The binder covers a surface made of a helix and neighbouring strands, where tyrosines and small hydrophobic side chains lie among lysines. It belongs to a PadR N-terminal domain-containing transcription regulator from Candidatus Campbellbacteria. All structures and binding outcomes here are predictions, with no experiment behind them.

Target sequence: MPIKNFLVLSILYSGQSKEVSEIYQILLLEYEIEISLSGLYVVINKMKKDKLIYSRYADGKKYVLTITQTGKEEFNETKKILEKVFSKIY

Starting design, an 88-residue minibinder: LREQFERLLREFGFSPEEQEHAFTLADAATELAREGEEDSARDLLDDFIRAVVPGDDEESRRFKRRLRELYRRLMKIAREDNARRRNQ

In silico complex, binder last:
Amino acid sequence: MPIKNFLVLSILYSGQSKEVSEIYQILLLEYEIEISLSGLYVVINKMKKDKLIYSRYADGKKYVLTITQTGKEEFNETKKILEKVFSKIY
Amino acid sequence: LREQFERLLREFGFSPEEQEHAFTLADAATELAREGEEDSARDLLDDFIRAVVPGDDEESRRFKRRLRELYRRLMKIAREDNARRRNQ
């Protein structure tokens, strides 16, 4: 799983819908990921095709994303692998 | 062409932030098309257009057609620019 996909899934993991602008700010400010907003839309499109998230326009023309059950499962599987990796480094 | 698009969006009461979103979508659609994802690029723009122009009356249908045409022209220019740069 690409690191950007994993980070987007982590942001959406609670199941709460989030606007793309919020996700963008978190990636830039909290995770310090270098990405353009249009680049984030490309990432999101690929994740939609893989059925990891779904999207809709909400009231006020907000583009919002929500994690799917498949997205939660993929996140948890990747998280398990990372936990094993880190446990072996120590 | 950018000014034509800005003028159309202002006619429909778009804020500066909504106008920037509209241009970000053009950039994203161009990137998707460059990667071979033409259907995804079209769907991204159509979802936006339907969200901001939700009516089915003749005026709403006319505005949607104008938006689609302007997006088509913006993406054509962006594709032509990419082709020129590859040849340089």

The binder initially meets the target with its second and third helices. Along helix 2, Thr24, Leu25, Ala28 and Leu32 rest against the target's helix, while Glu35 and the loop residue Glu37 pair with the target's Lys46 and Lys49. From helix 3, Phe48 and Ala51 lie against the target's Tyr57. Each mutant is made from the best design so far and compared with it.

The first mutant carries L32Q, and the predicted outcome is a large loss of affinity. The binder's Leu32 sits against the target's Val42 and Asn45, and with glutamine there the complex has no reliable pose. A polar amide is probably a poorer partner for valine than leucine is.

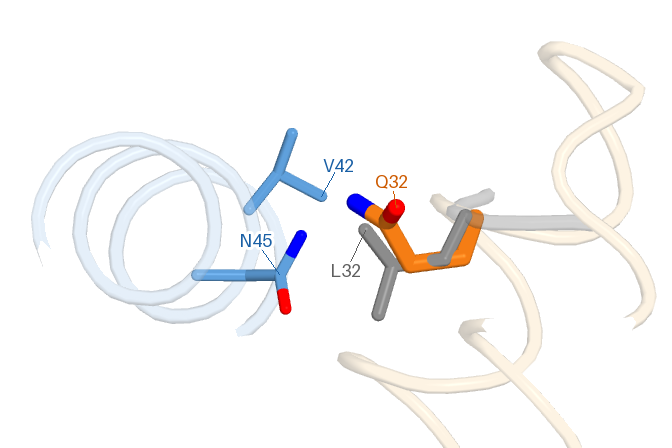
L32Q laid onto the earlier pose beside the target's Val42 and Asn45, with the old side chain gray, the new one orange and target residues blue. These views use one predicted model apiece and draw its polar contacts as dashes; the text goes by what most predictions agree on, which may be fewer bonds.

The mutant with E18Q, D27N, E37Y and V52E is predicted to bind about as well as the starting design. Binder Tyr37 trades a salt bridge for packing on the target's Lys46 and Lys49, while Glu52 forms a salt bridge to the target's Lys61, which Gln18 only grazes. The binder's His21 and Ser40 lose their hydrogen bonds. Gains and losses may cancel, and the starting design stays.

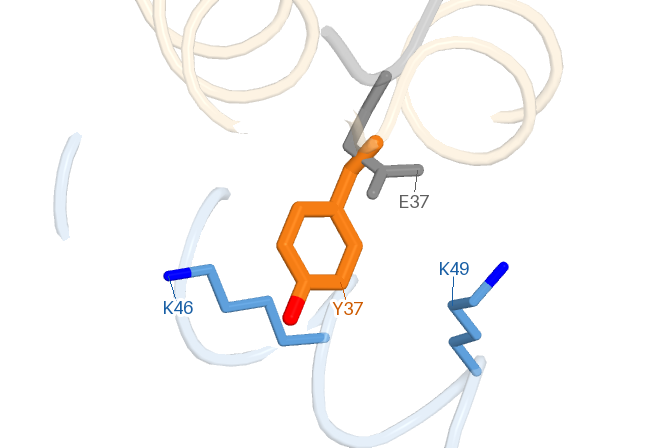
E37Y with the target's Lys46 and Lys49.

For D47M, the computed verdict is a loss. Asp47, in binder helix 3, only brushes the target's Tyr57, yet methionine leaves the binding mode uncertain. That faint contact does not explain the result, though an acid may suit this lysine-rich surface.

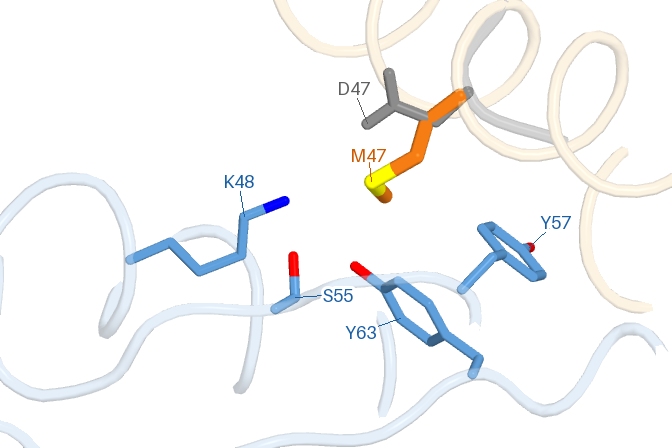
D47M laid onto the earlier pose near the target's Lys48, Tyr57 and Tyr63.

Predicted affinity following E37D and F48I turns out much lower. The binder's Glu37 pairs with the target's Lys49, and its Phe48 leans on the target's Tyr57, but the mutant finds no convincing pose. The shorter acid or the missing aromatic ring could be responsible.

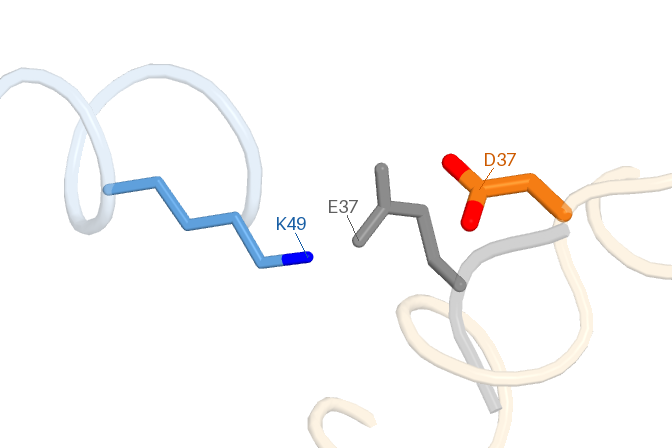
E37D with the target's Lys49.

The model says that G13D, S40D, L45F and V52E together strengthen the interface. Binder Ser40 offers a hydrogen bond to the target's Asn45; Asp40 makes one involving the backbone and adds a salt bridge to the target's Lys49. Position 52 leaves the target's Lys61, and its new glutamate lies against and hydrogen bonds to the target's Tyr41. Binder Asp13 and Phe45 make no lasting contact.

The pose also shifts. The binder's His21 releases the target's tyrosines, Asp27 engages the target's Ser38, and Leu44 settles on the target's Tyr41. The new polar pairings plausibly help, although no single replacement can take the credit. All four are carried forward.

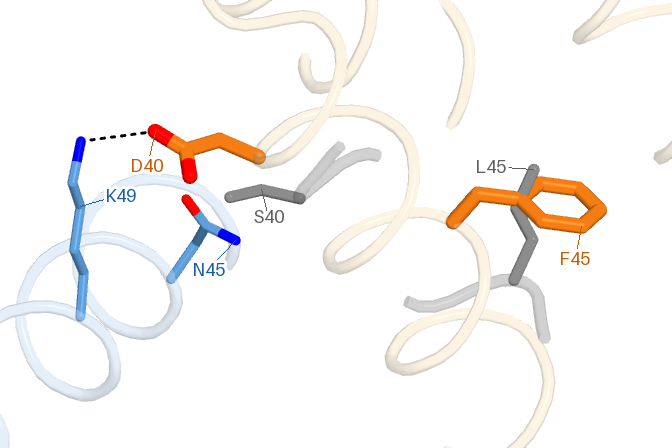
S40D and L45F with the target's Asn45 and Lys49.

Next come D27Y, R50M and A51L, with a steep fall in predicted affinity. In the shifted pose, binder Asp27 hydrogen bonds to the target's Ser38, Arg50 rests on its Tyr63, and Ala51 touches both its Tyr41 and Tyr63. The mutant cannot be placed with confidence. Leucine may crowd the tyrosines, but the other replacements also alter contact residues.

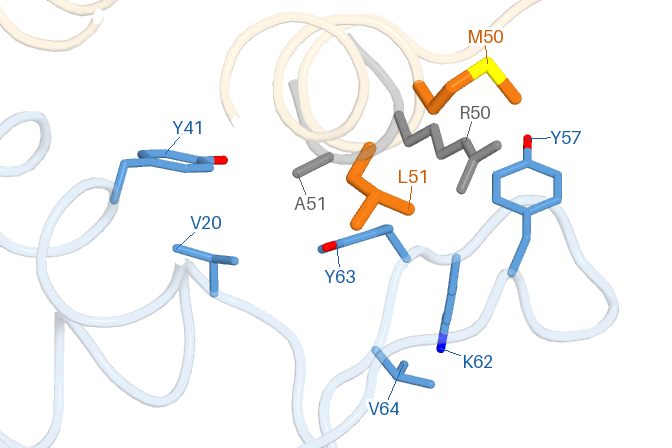
A51L and R50M laid onto the earlier pose near the target's Tyr41, Tyr57 and Tyr63.

The mutant combining F45Q, A51E and R65K is expected to be a far weaker binder, and it has no dependable pose. Of these binder positions, only Ala51 steadily touches the target, so a charged group forced against the tyrosines is one suspect. Losing Phe45 might also unsettle the binder's own fold.

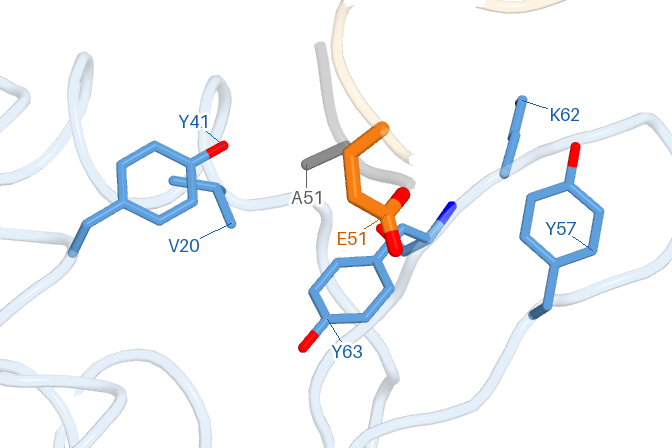
A51E laid onto the earlier pose near the target's Val20, Tyr41 and Tyr63.

E35Y receives a predicted verdict of weaker binding. Glu35, in binder helix 2, forms a salt bridge with the target's Lys46, and with tyrosine the pose becomes uncertain. A neutral ring apparently cannot stand in for that charge pair.

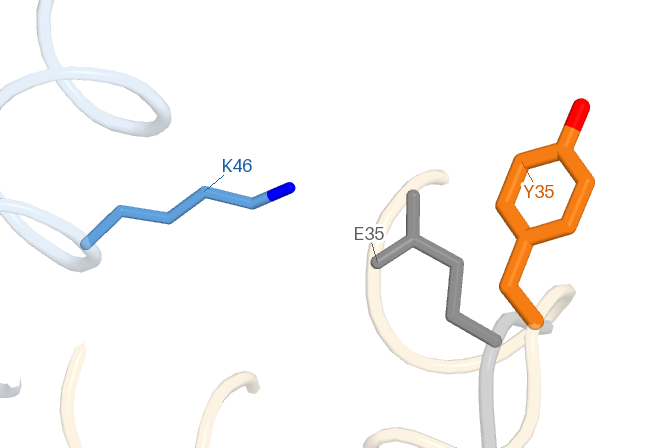
E35Y with the target's Lys46.

With E20F, computed affinity comes out higher. Glu20, in binder helix 2, has no stable partner on the target, whereas Phe20 lies against the target's Leu37. Binder Arg50 also picks up a contact with the target's Tyr57. The ring probably extends the interface by covering a hydrophobic side chain that glutamate suits poorly. This mutant becomes the best design so far.

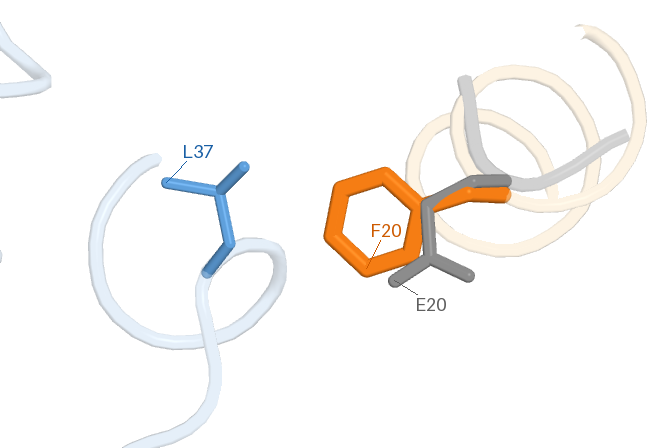
E20F with the target's Leu37.

Modelling says that E37K with A51S greatly weakens the interface, leaving no trustworthy pose. Binder Lys37 puts a positive charge where glutamate pairs with the target's Lys49. Ser51 brings a hydroxyl to alanine's place against the target's Tyr41 and Tyr63. Charge repulsion and a poorly accommodated polar group are both possible causes.

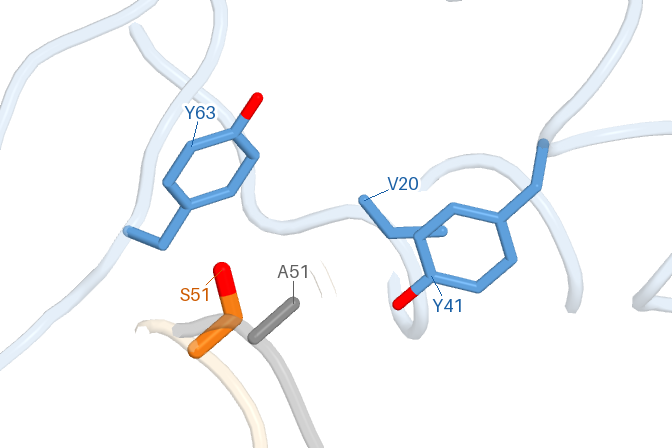
A51S laid onto the earlier pose near the target's Val20, Tyr41 and Tyr63.

For E37W and D40Y, the prediction is a large loss of affinity. These replacements exchange both binder acids that pair with the target's Lys49 for bulky rings, and no clear binding mode remains. Lost charge pairing, perhaps with crowding, is a reasonable explanation.

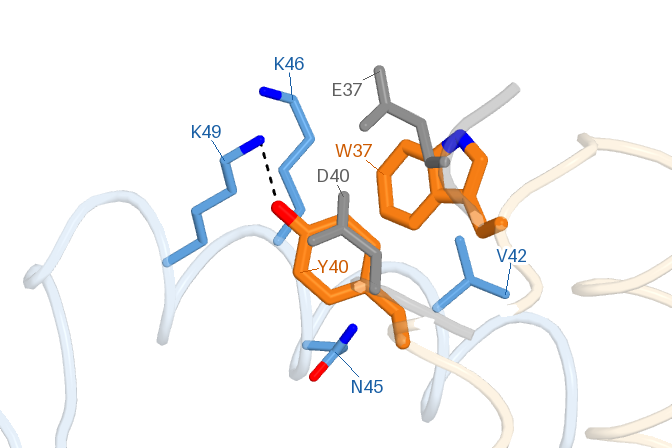
D40Y and E37W with the target's Val42, Asn45, Lys46 and Lys49.

The D40L, F48Y and E52R mutant is predicted to bind far more weakly than the best design so far. Binder Leu40 cannot keep aspartate's salt bridge to the target's Lys49. The other replacements add a hydroxyl and reverse a charge at binder positions that touch the target's Tyr41. With no settled pose, their effects cannot be separated.

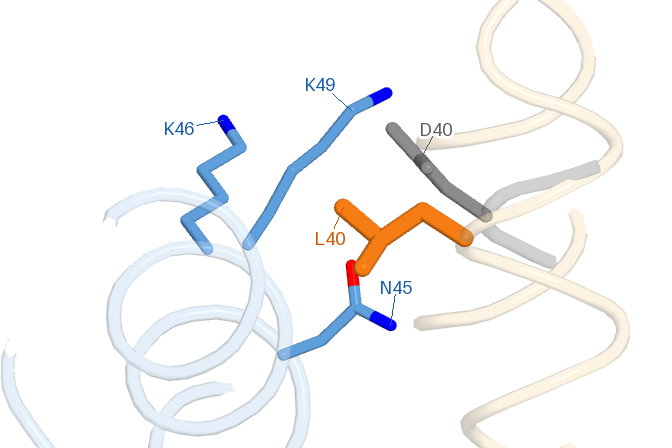
D40L laid onto the earlier pose near the target's Asn45, Lys46 and Lys49.

On S15D with H21K, the computed verdict is a gain. Neither the binder's loop position 15 nor its helix 2 position 21 holds a steady target contact before or after, so contacts do not account for the improvement. Both replacements are kept.

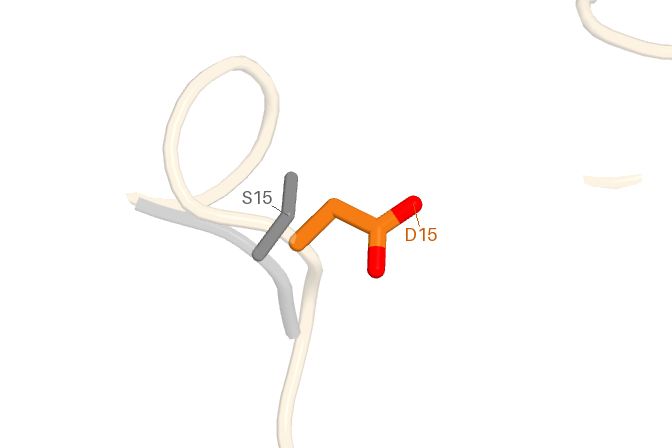
S15D, with no target residue close enough to be drawn.

Expected affinity following L32Q and R50A is lower. Binder Gln32 still touches the target's Val42 and adds a hydrogen bond to its Asn45. Binder Ala50 keeps arginine's contact with the target's Tyr63 but loses that with Tyr57. Either replacement could account for the decline.

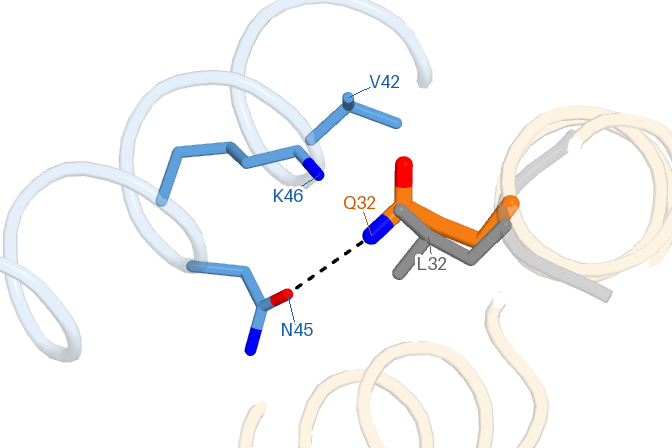
L32Q with the target's Val42, Asn45 and Lys46.

The model finds that L32Q alone, on this same design, weakens the interface. Binder Gln32 again touches the target's Val42 and hydrogen bonds to its Asn45. This replacement is therefore enough to cause a predicted loss without R50A. The extra hydrogen bond apparently fails to repay the loss of leucine's hydrophobic character.

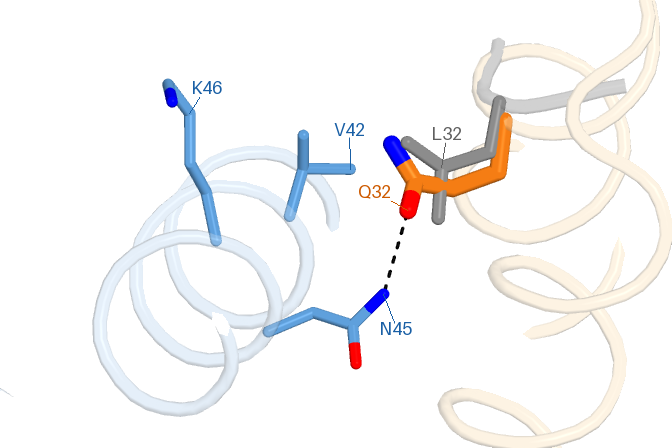
L32Q as a single replacement, with the target's Val42, Asn45 and Lys46.

For E37Y with D40E, the predicted outcome is reduced affinity. The binder's Glu37 by now only skims the target's Lys49, and Tyr37 holds no regular contact. Binder Glu40 preserves aspartate's links to the target's Asn45 and Lys49 and adds packing on the lysine. These contacts give no clear reason for the loss, though the pair does remove a negative charge near the lysine.

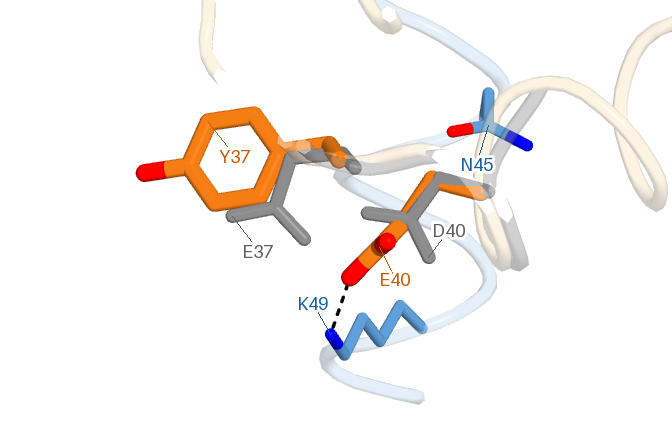
D40E and E37Y with the target's Asn45 and Lys49.

The mutant bearing R2K, F23E and R50A is computed to be a stronger binder. Binder positions 2 and 23 have no steady hold on the target in either form. Ala50 here rests on the target's Tyr57 and Tyr63, just as arginine does, while binder Asp27 loses its contacts with the target's Ser38. The contacts leave the gain unexplained, although a more negative binder may suit the target's lysines. All three replacements are carried forward.

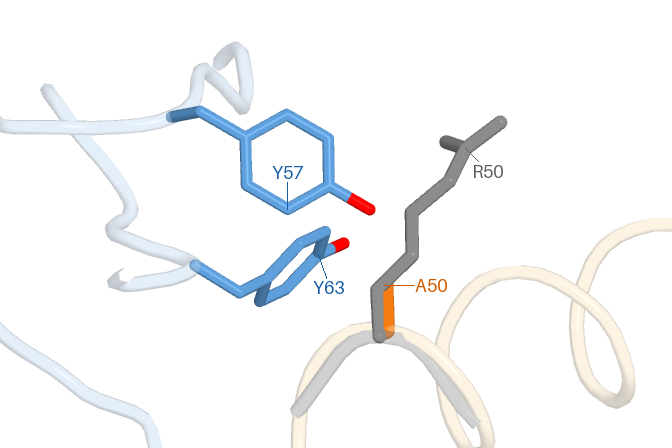
R50A with the target's Tyr57 and Tyr63.

E6D, D39E, A50R and E52F together draw a verdict of much weaker predicted binding, with no credible pose. Binder positions 6 and 39 lack steady target contacts, and arginine at 50 is tolerated in earlier designs. Suspicion thus falls on Phe52, which cannot make glutamate's hydrogen bond to the target's Tyr41, though it is not tested alone.

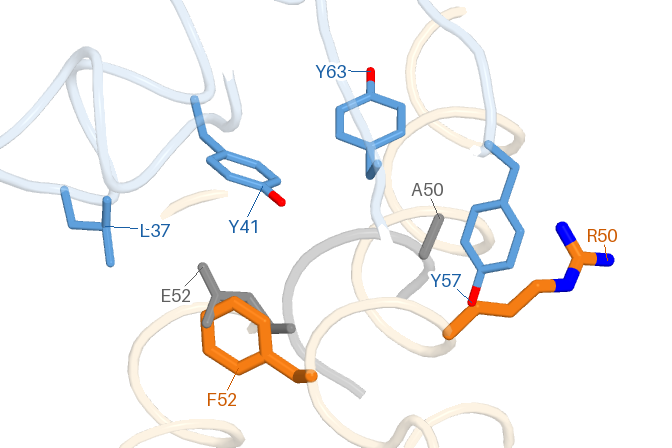
A50R and E52F with the target's Leu37, Tyr41, Tyr57 and Tyr63.

Modelled affinity after T24N, F48Y and E52M is far lower, and the pose is unresolved. Binder Thr24 rests on the target's Leu37 and Ser38, where asparagine offers less nonpolar surface. Tyr48 makes a ring that contacts the target's Tyr41 more polar, and Met52 gives up the acid that hydrogen bonds to it. Any of these could contribute.

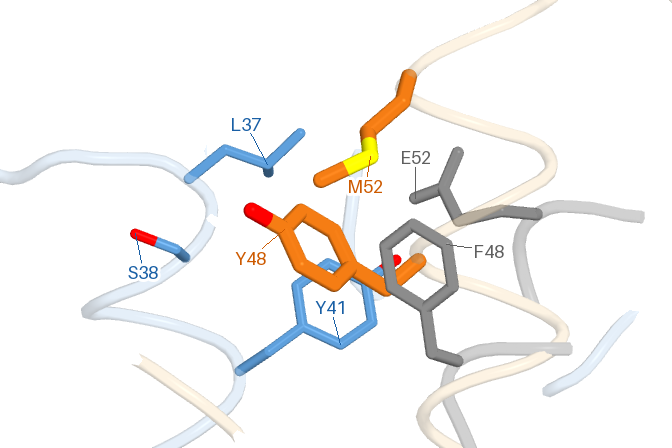
F48Y and E52M with the target's Leu37, Ser38 and Tyr41.

The best design overall carries R2K, G13D, S15D, E20F, H21K, F23E, S40D, L45F, R50A and V52E. It has a confidently modelled interface and is predicted to bind far better than the starting design.

Final sequence: LKEQFERLLREFDFDPEEQFKAETLADAATELAREGEEDDARDLFDDFIAAEVPGDDEESRRFKRRLRELYRRLMKIAREDNARRRNQ

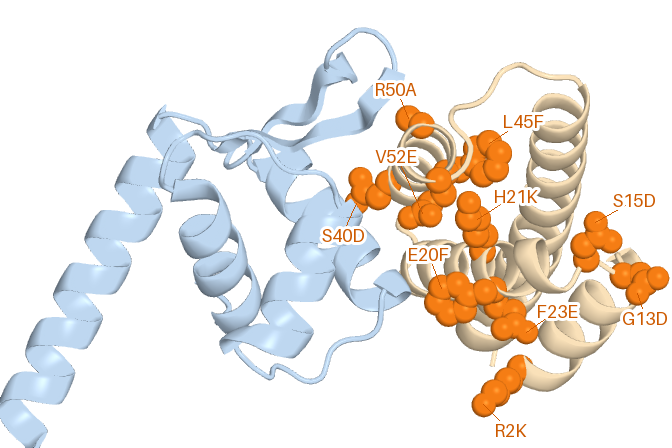
The final complex, with the target pale blue, the binder pale orange and side chains that differ from the start as orange spheres.

The predictions favor a binder that covers the target's hydrophobic residues and meets its lysines with acids. In binder helix 2, Phe20 and Thr24 cover the target's Leu37, Ala28 meets its Ser38, and Glu31 lies on its Val42. In helix 3, Leu44, Phe48, Ala51 and Glu52 surround the target's Tyr41, with the glutamate supplying a hydrogen bond. The small Ala50 and Ala51 sit against the target's Tyr63, while Asp40 and Asp47 pair with its Lys49 and Lys48.

Single replacements give the clearest support for a hydrophobic ring at binder position 20, leucine over glutamine at 32, and acids over tyrosine at 35 and methionine at 47. Evidence from combined replacements is less certain, but it argues against larger or more polar residues at binder position 51, against replacing Phe48 or Glu52, and against stripping away the acids that face the target's Lys49.